User: The surface this nanobody covers is a patch of strands, loops and helices on L-2,4-diaminobutyric acid acetyltransferase from Actinomycetes.

Target: MTHSADHPSTPDKTAGAASDLDFRPPTMEEGAAMWRIARDSGTLDLNTSYAYLIMARDFAATSRVAVAAGEPVGFVLGYQRPTAPERLFVWQIAVDESQRGRRIAARLLDALLADLPHVTTLETTITADNAASQRLFASFAERHGASHHVGPLLTEAHFPDSGHGAELLHEISELRSDT

Starting binder: EVQLVESGGGLVQPGGSLRLSCAASGRPIFGYPLAWYRQAPGKGRELVAGISRQGYTKYADSVKGRFTISRDNAKNTLYLQMNSLRPEDTAVYYCVAFQPSRFGGTGFDEENAEYWGQGTLVTVSS

Predicted structure:
Amino acid sequence: MTHSADHPSTPDKTAGAASDLDFRPPTMEEGAAMWRIARDSGTLDLNTSYAYLIMARDFAATSRVAVAAGEPVGFVLGYQRPTAPERLFVWQIAVDESQRGRRIAARLLDALLADLPHVTTLETTITADNAASQRLFASFAERHGASHHVGPLLTEAHFPDSGHGAELLHEISELRSDT
Amino acid sequence: EVQLVESGGGLVQPGGSLRLSCAASGRPIFGYPLAWYRQAPGKGRELVAGISRQGYTKYADSVKGRFTISRDNAKNTLYLQMNSLRPEDTAVYYCVAFQPSRFGGTGFDEENAEYWGQGTLVTVSS
């Protein structure tokens, strides 16, 4: 990951490749690439490869891959809530470590929202100690002029496995407010 | 809450070996991605090695082939086996635990670290 005392501000050496990124729905087979990207991160939750394959197939319309030179280098997985389809739940975002510094996670969110005109609220859950994810979604809310509310949803006690922190609900609403 | 306590540091000659241990208490470590960081005198902290919840490992280029990270979930302990030690490996070594996440691609970045040990000093000198 890091080669020295280089922190997140290193200029993106791949600026030309950034202009070559394609953002599109995944194919089913690209679930394998999603699995590998999540695994290689070292710190992201890793679902079964089966889960990524099925989600890439069945939630393709509400998900996106970032593609560089024909290869997925990042993804966002999401779904519209069945009982409130104007609400998009973002389940996972992962970006290949080699693509760091290109704002791909933010660009995935923007591309996804642009392609879903009926979505007015984005939801996700984030643990209180995940400052990077909190900044990602706060910046998204700010760029879209949206309201951003944070409240309880999943407590530690809800999780049967030990060590899982509480997950706070982030609701980013008014995503298409007219003047 | 997780408490992390390192041990196994000391003075060793160049070419020697040490094994660092990090004993965890409070919660089982199998729920956390874990890493070793180090800080040499007058320098910032840097990642040495990381290990995912599933056992996928990463190493800084400067230690590849010489250091091995491992975990023993039954003993609630993280290890760093350090072989072929060099004077440049002299540092305080820290055990670090990370909250698992569904977002990002930053790996074992310091900003995502949730718990830090107090550190153990390794000195490599003839």

How do they meet?

Reply: The binder's CDR3 loop lies along target strand residues W91 to V95, while all three CDRs touch the target loop from G42 to L46. Numbering is sequential along each chain, not an antibody scheme. All structures and outcomes here are computed, and none is measured.

User: The first step is R102->F. Binder R102 forms a salt bridge with target E167 and hydrogen bonds with W91, I93 and T125. What happens?

Reply: The predicted effect is strongly negative, and no reliable pose emerges. Phenylalanine cannot pair with the target's carboxylate, a likely cause. The start remains the reference, the best design so far.

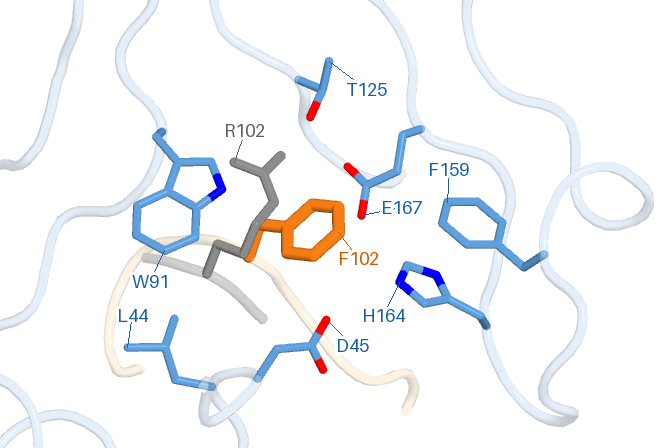
R102->F near target W91, T125 and E167, with the old side chain gray, the new one orange and target residues blue. These views use one predicted model apiece and draw its polar contacts as dashes; the text counts only contacts that most of the models share.

User: What about S101->P with F103->I? The serine hydrogen-bonds to target T43, D45 and N130, and the phenylalanine rests against target Q92, I93, S133 and F137.

Reply: The pair ranks worse. Binder I103 keeps those neighbors, but P101 retains only the hydrogen bond to target D45, and binder G104 loses its bond to target V95. Proline's lack of an amide hydrogen and a hydroxyl may matter, though either mutation could be responsible.

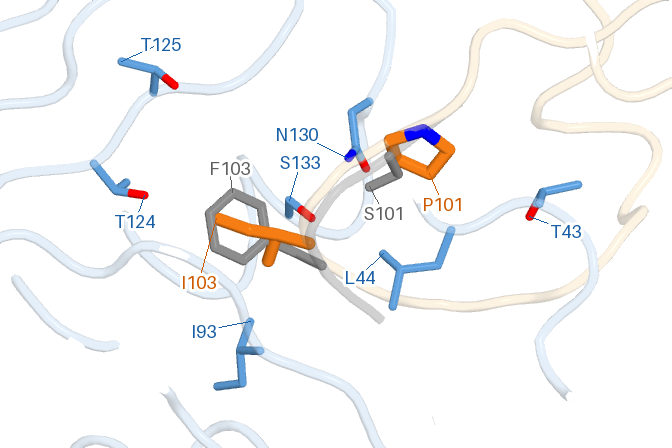
S101->P and F103->I with target T43, I93, N130 and S133.

User: And F30->P with R102->K? Binder F30 only grazes target S162, while R102 pairs with target E167.

Reply: The prediction is essentially level. Binder P30 makes no lasting contact, and K102 keeps the salt bridge and the bonds to target I93 and T125. This suggests that another long, positive side chain can serve here. Neither mutation is kept.

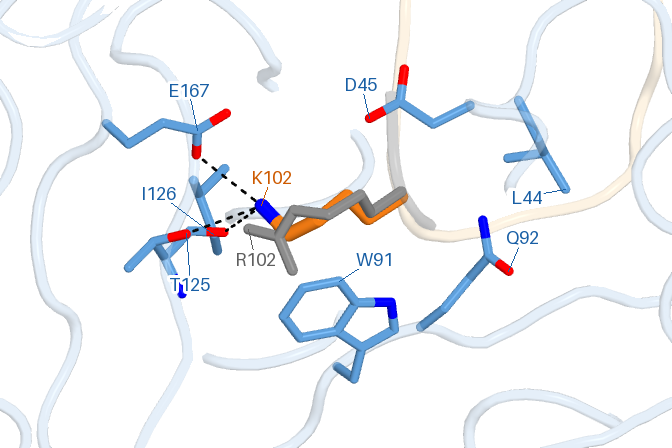
R102->K beside target Q92, T125 and E167.

User: Binder K58 pairs with target E97 and bonds to the D40 backbone. How does K58->R fare?

Reply: It ranks about the same, so the reference stands. Arginine loses the backbone bond but preserves the salt bridge, which may be the more useful contact.

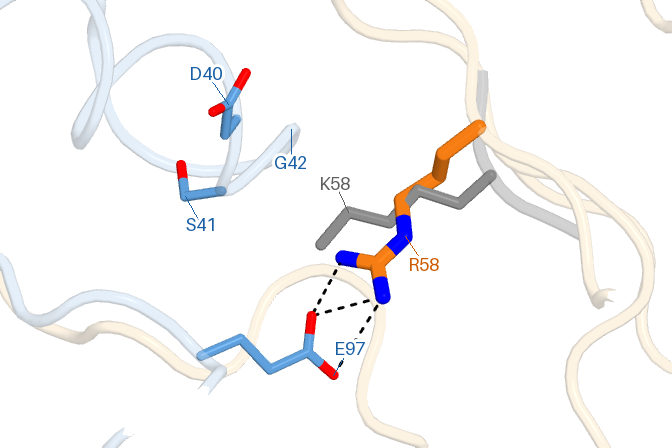
K58->R near target D40 and E97.

User: Binder T106 has no stable contact with the target. What does T106->G do?

Reply: It comes out far ahead in the prediction and becomes the reference. The backbones of binder G105 and G106 now hydrogen-bond to target R100, while binder Q99 and S101 gain bonds to target T127 and S133, respectively. Glycine's small size and flexibility probably let the loop settle closer.

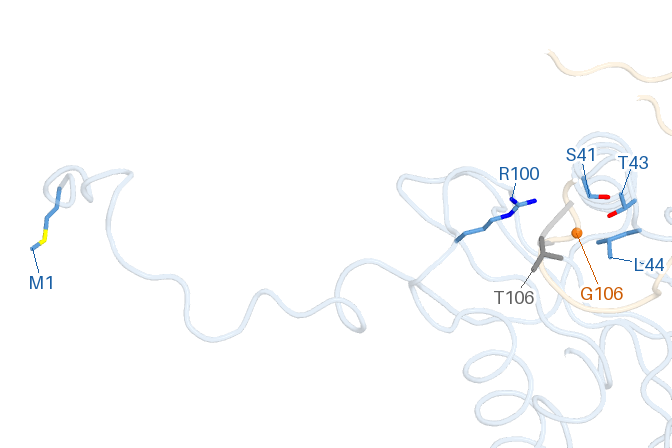
T106->G with target S41, T43 and R100.

User: Next is Y56->A with G107->K. The tyrosine lies against target R39 and D40, and the glycine's backbone bonds to target S41 and T43.

Reply: This step is computed to be highly unfavorable, with no dependable pose. Losing the ring's packing or crowding the glycine site could each hurt, and the pair does not separate them.

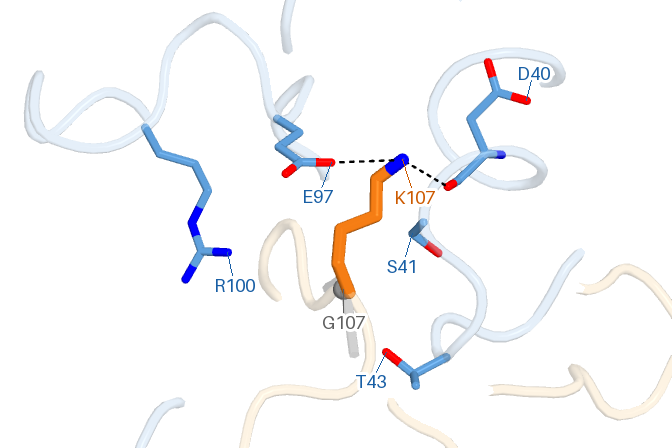
G107->K near target D40, S41 and T43.

User: How about G105->I, where the binder backbone bonds to target R100?

Reply: The predicted effect is positive, and this becomes the reference. Isoleucine nestles against target V95, E97 and R100. Binder G106 gains a backbone bond to target V95, although binder Q99 loses its bond to target T127. The side chain plausibly covers surface that glycine leaves bare.

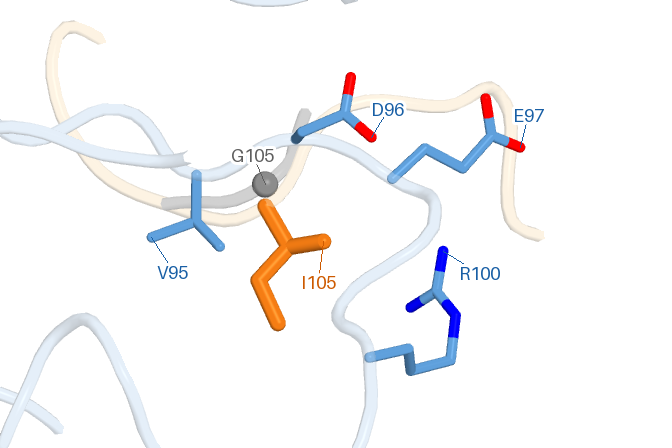
G105->I beside target V95, E97 and R100.

User: And G107->L alone? That glycine still bonds to target S41 and T43.

Reply: It ranks far worse, and the binder cannot be placed with confidence. Both leucine and lysine variants behave this way, suggesting that the position lacks room for a large side chain or needs glycine's backbone freedom.

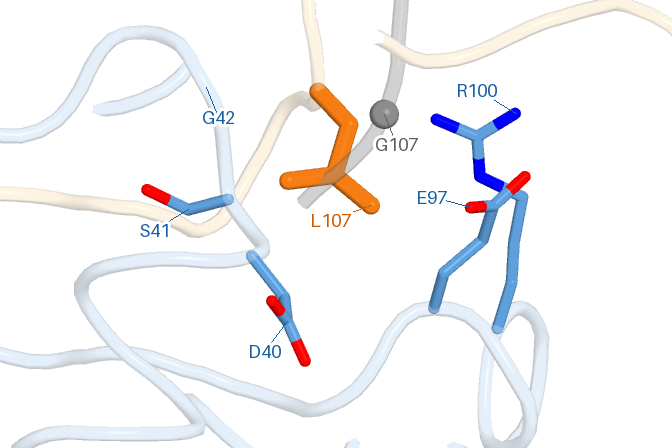
G107->L near target S41, G42 and R100.

User: What of R102->A? In the reference, the arginine engages target D45, W91, I93, T125 and E167.

Reply: The variant falls far behind in the prediction. Of those contacts, only the backbone bond to target I93 survives. Together with the phenylalanine and lysine results, this points to a need for positive charge reaching target E167.

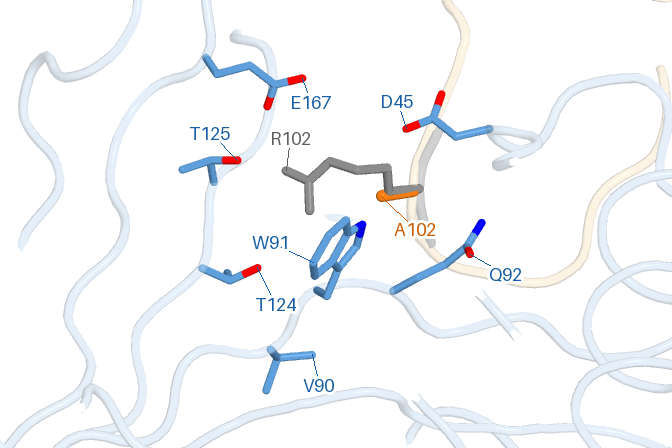
R102->A with target D45, W91, T125 and E167.

User: Binder G106 bonds through its backbone to target V95 and R100. What follows from G106->I?

Reply: A large negative effect is predicted. Isoleucine merely brushes target R100, both bonds disappear, and binder G107 loses its bond to target S41. Like threonine, isoleucine branches near the backbone and probably keeps the loop from seating.

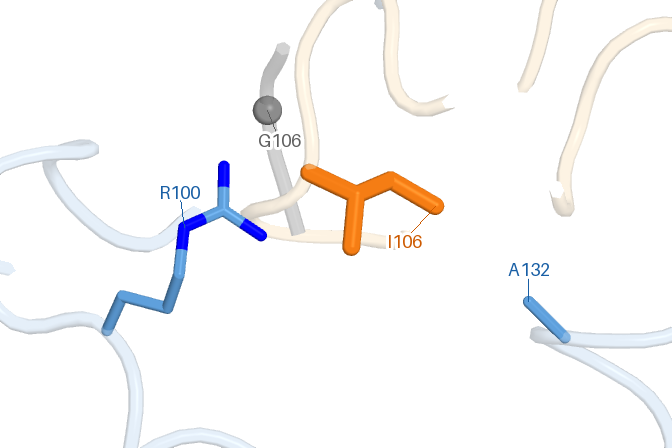
G106->I near target R100 and A132, with the old binder laid onto the new pose.

User: Consider P33->T with R53->H. The proline touches target T43, and the arginine forms a salt bridge with target D45.

Reply: Together they rank much worse. Binder T33 still touches target T43, but H53 offers target D45 only a hydrogen bond, and binder S52 loses contact with target G42. The lost charge pair is a plausible cause, though losing proline's rigidity could also contribute.

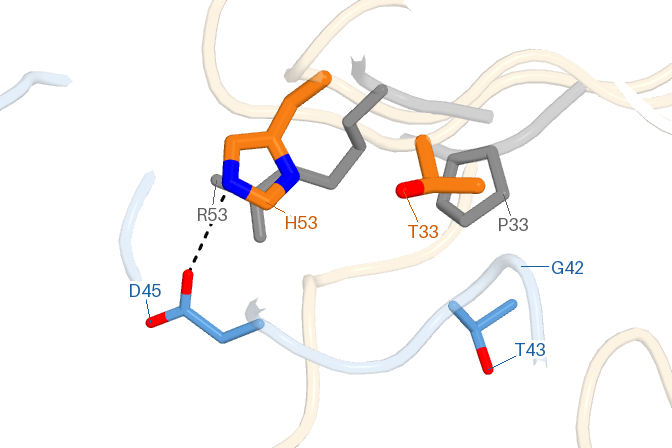
P33->T and R53->H beside target G42, T43 and D45.

User: Binder I105 sits against target V95, E97 and R100. What does I105->R change?

Reply: The computed effect is roughly neutral, and isoleucine stays. Arginine still leans on target E97 and R100, despite sharing the latter's charge, but leaves V95. Its long carbon stem may supply similar packing.

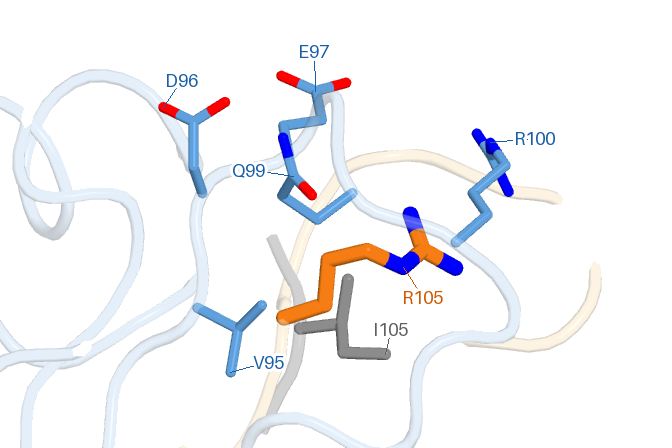
I105->R with target V95, E97 and R100.

User: What about F30->S with F108->Y? Binder F30 skims target S162, and F108 rests on target G42 and T43.

Reply: The combination is computed to be favorable and becomes the reference. Binder S30 has no persistent contact, while Y108 keeps the ring packing and adds a hydrogen bond to the target G42 backbone. That bond may explain the gain, but neither mutation is tested alone.

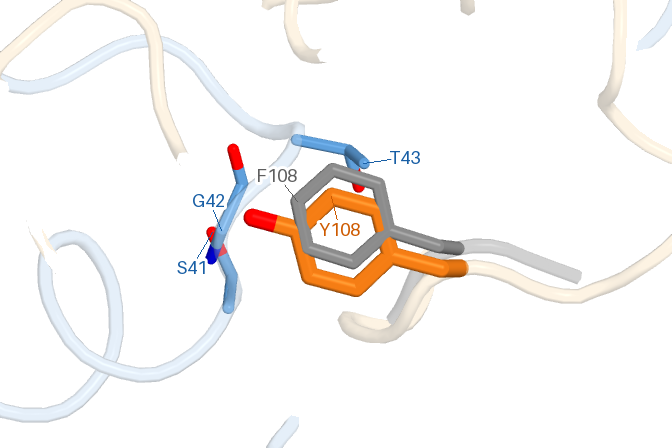
F108->Y beside target S41, G42 and T43.

User: Binder D109 has a salt bridge to target R100. How does D109->Q compare?

Reply: It comes out about even in the prediction and is not carried forward. Glutamine bonds to target E97 and touches R100, while binder E111 takes over the salt bridge, possibly compensating.

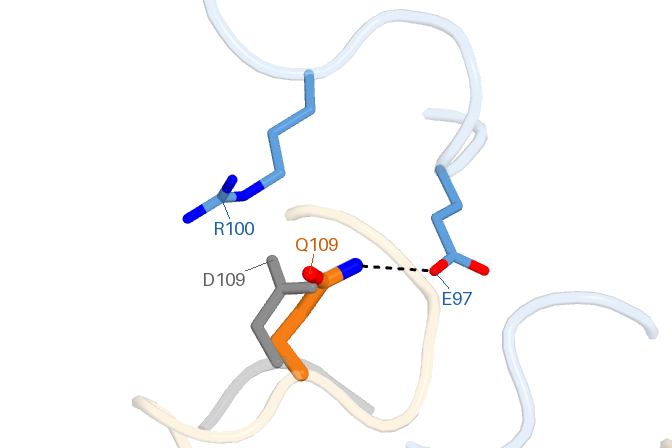
D109->Q near target E97 and R100.

User: And F103->W, where the ring sits among target Q92, I93, S133 and F137?

Reply: The predicted effect is strongly negative. Tryptophan reaches additional target residues, L109, T124 and L136, but leaves Q92, and binder G106 loses its bond to target V95. The larger ring may displace the loop, although the contacts alone do not explain so large a drop.

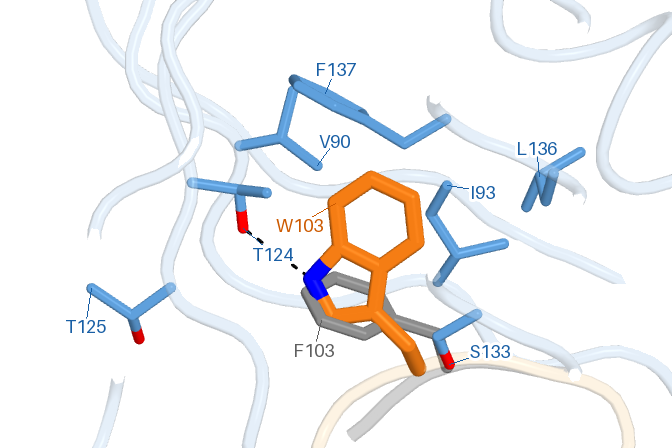
F103->W among target I93, T124, L136 and F137.

User: Binder G104 makes backbone bonds with target I93 and V95. What happens with G104->Y?

Reply: It ranks far worse than the reference. Tyrosine contacts target S41, L44, A94, V95 and E97, but the backbone bond to V95 is gone, and binder I105 loses its packing on target V95 and E97. The added bulk probably pries the loop from the strand.

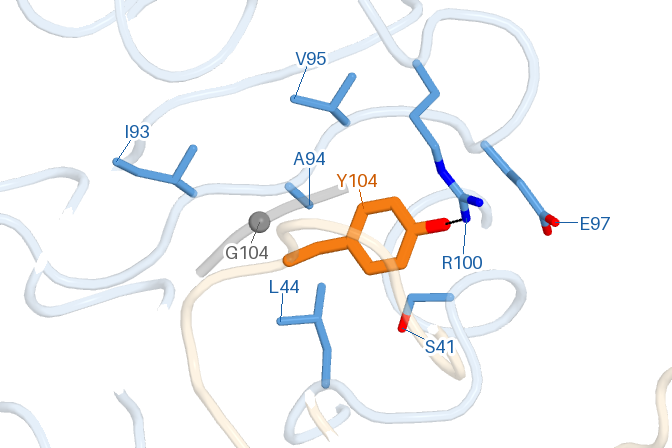
G104->Y with target S41, L44, I93 and V95.

User: Which design is best overall?

Reply: The one carrying F30->S, G105->I, T106->G and F108->Y. It ranks far better than the start, and its interface is predicted with confidence.

Its sequence: EVQLVESGGGLVQPGGSLRLSCAASGRPISGYPLAWYRQAPGKGRELVAGISRQGYTKYADSVKGRFTISRDNAKNTLYLQMNSLRPEDTAVYYCVAFQPSRFGIGGYDEENAEYWGQGTLVTVSS

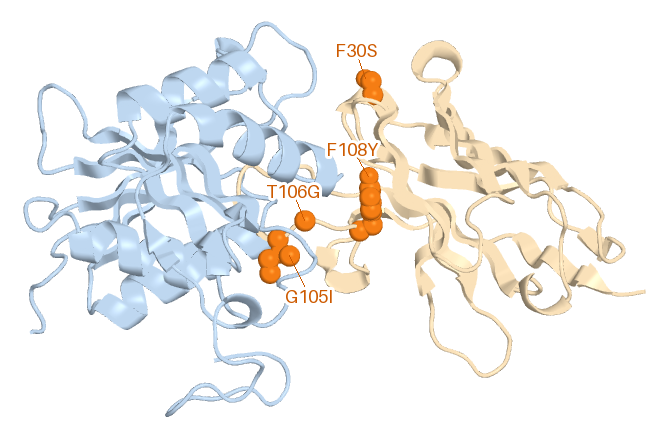
The whole final complex, with the target pale blue, the binder pale orange and side chains that differ from the start as orange spheres.

User: What does this target want from a binder?

Reply: The predictions favor a CDR3 whose backbone bonds closely to target I93 and V95, with glycine at binder positions 104, 106 and 107. They favor a long, positive side chain at binder 102 facing target E167, phenylalanine at 103, and a side chain at 105, such as isoleucine, that packs against target E97 and R100.

Paired mutations give less direct support for binder S101, for Y108 over target G42 and T43, and for keeping P33 and the R53 salt bridge to target D45. Binder positions 58 and 109 tolerate the similar residues tried.

The predictions argue against putting bulk at those glycines, removing the charge at 102, or enlarging 103 to tryptophan, even when a bigger residue touches more of the target.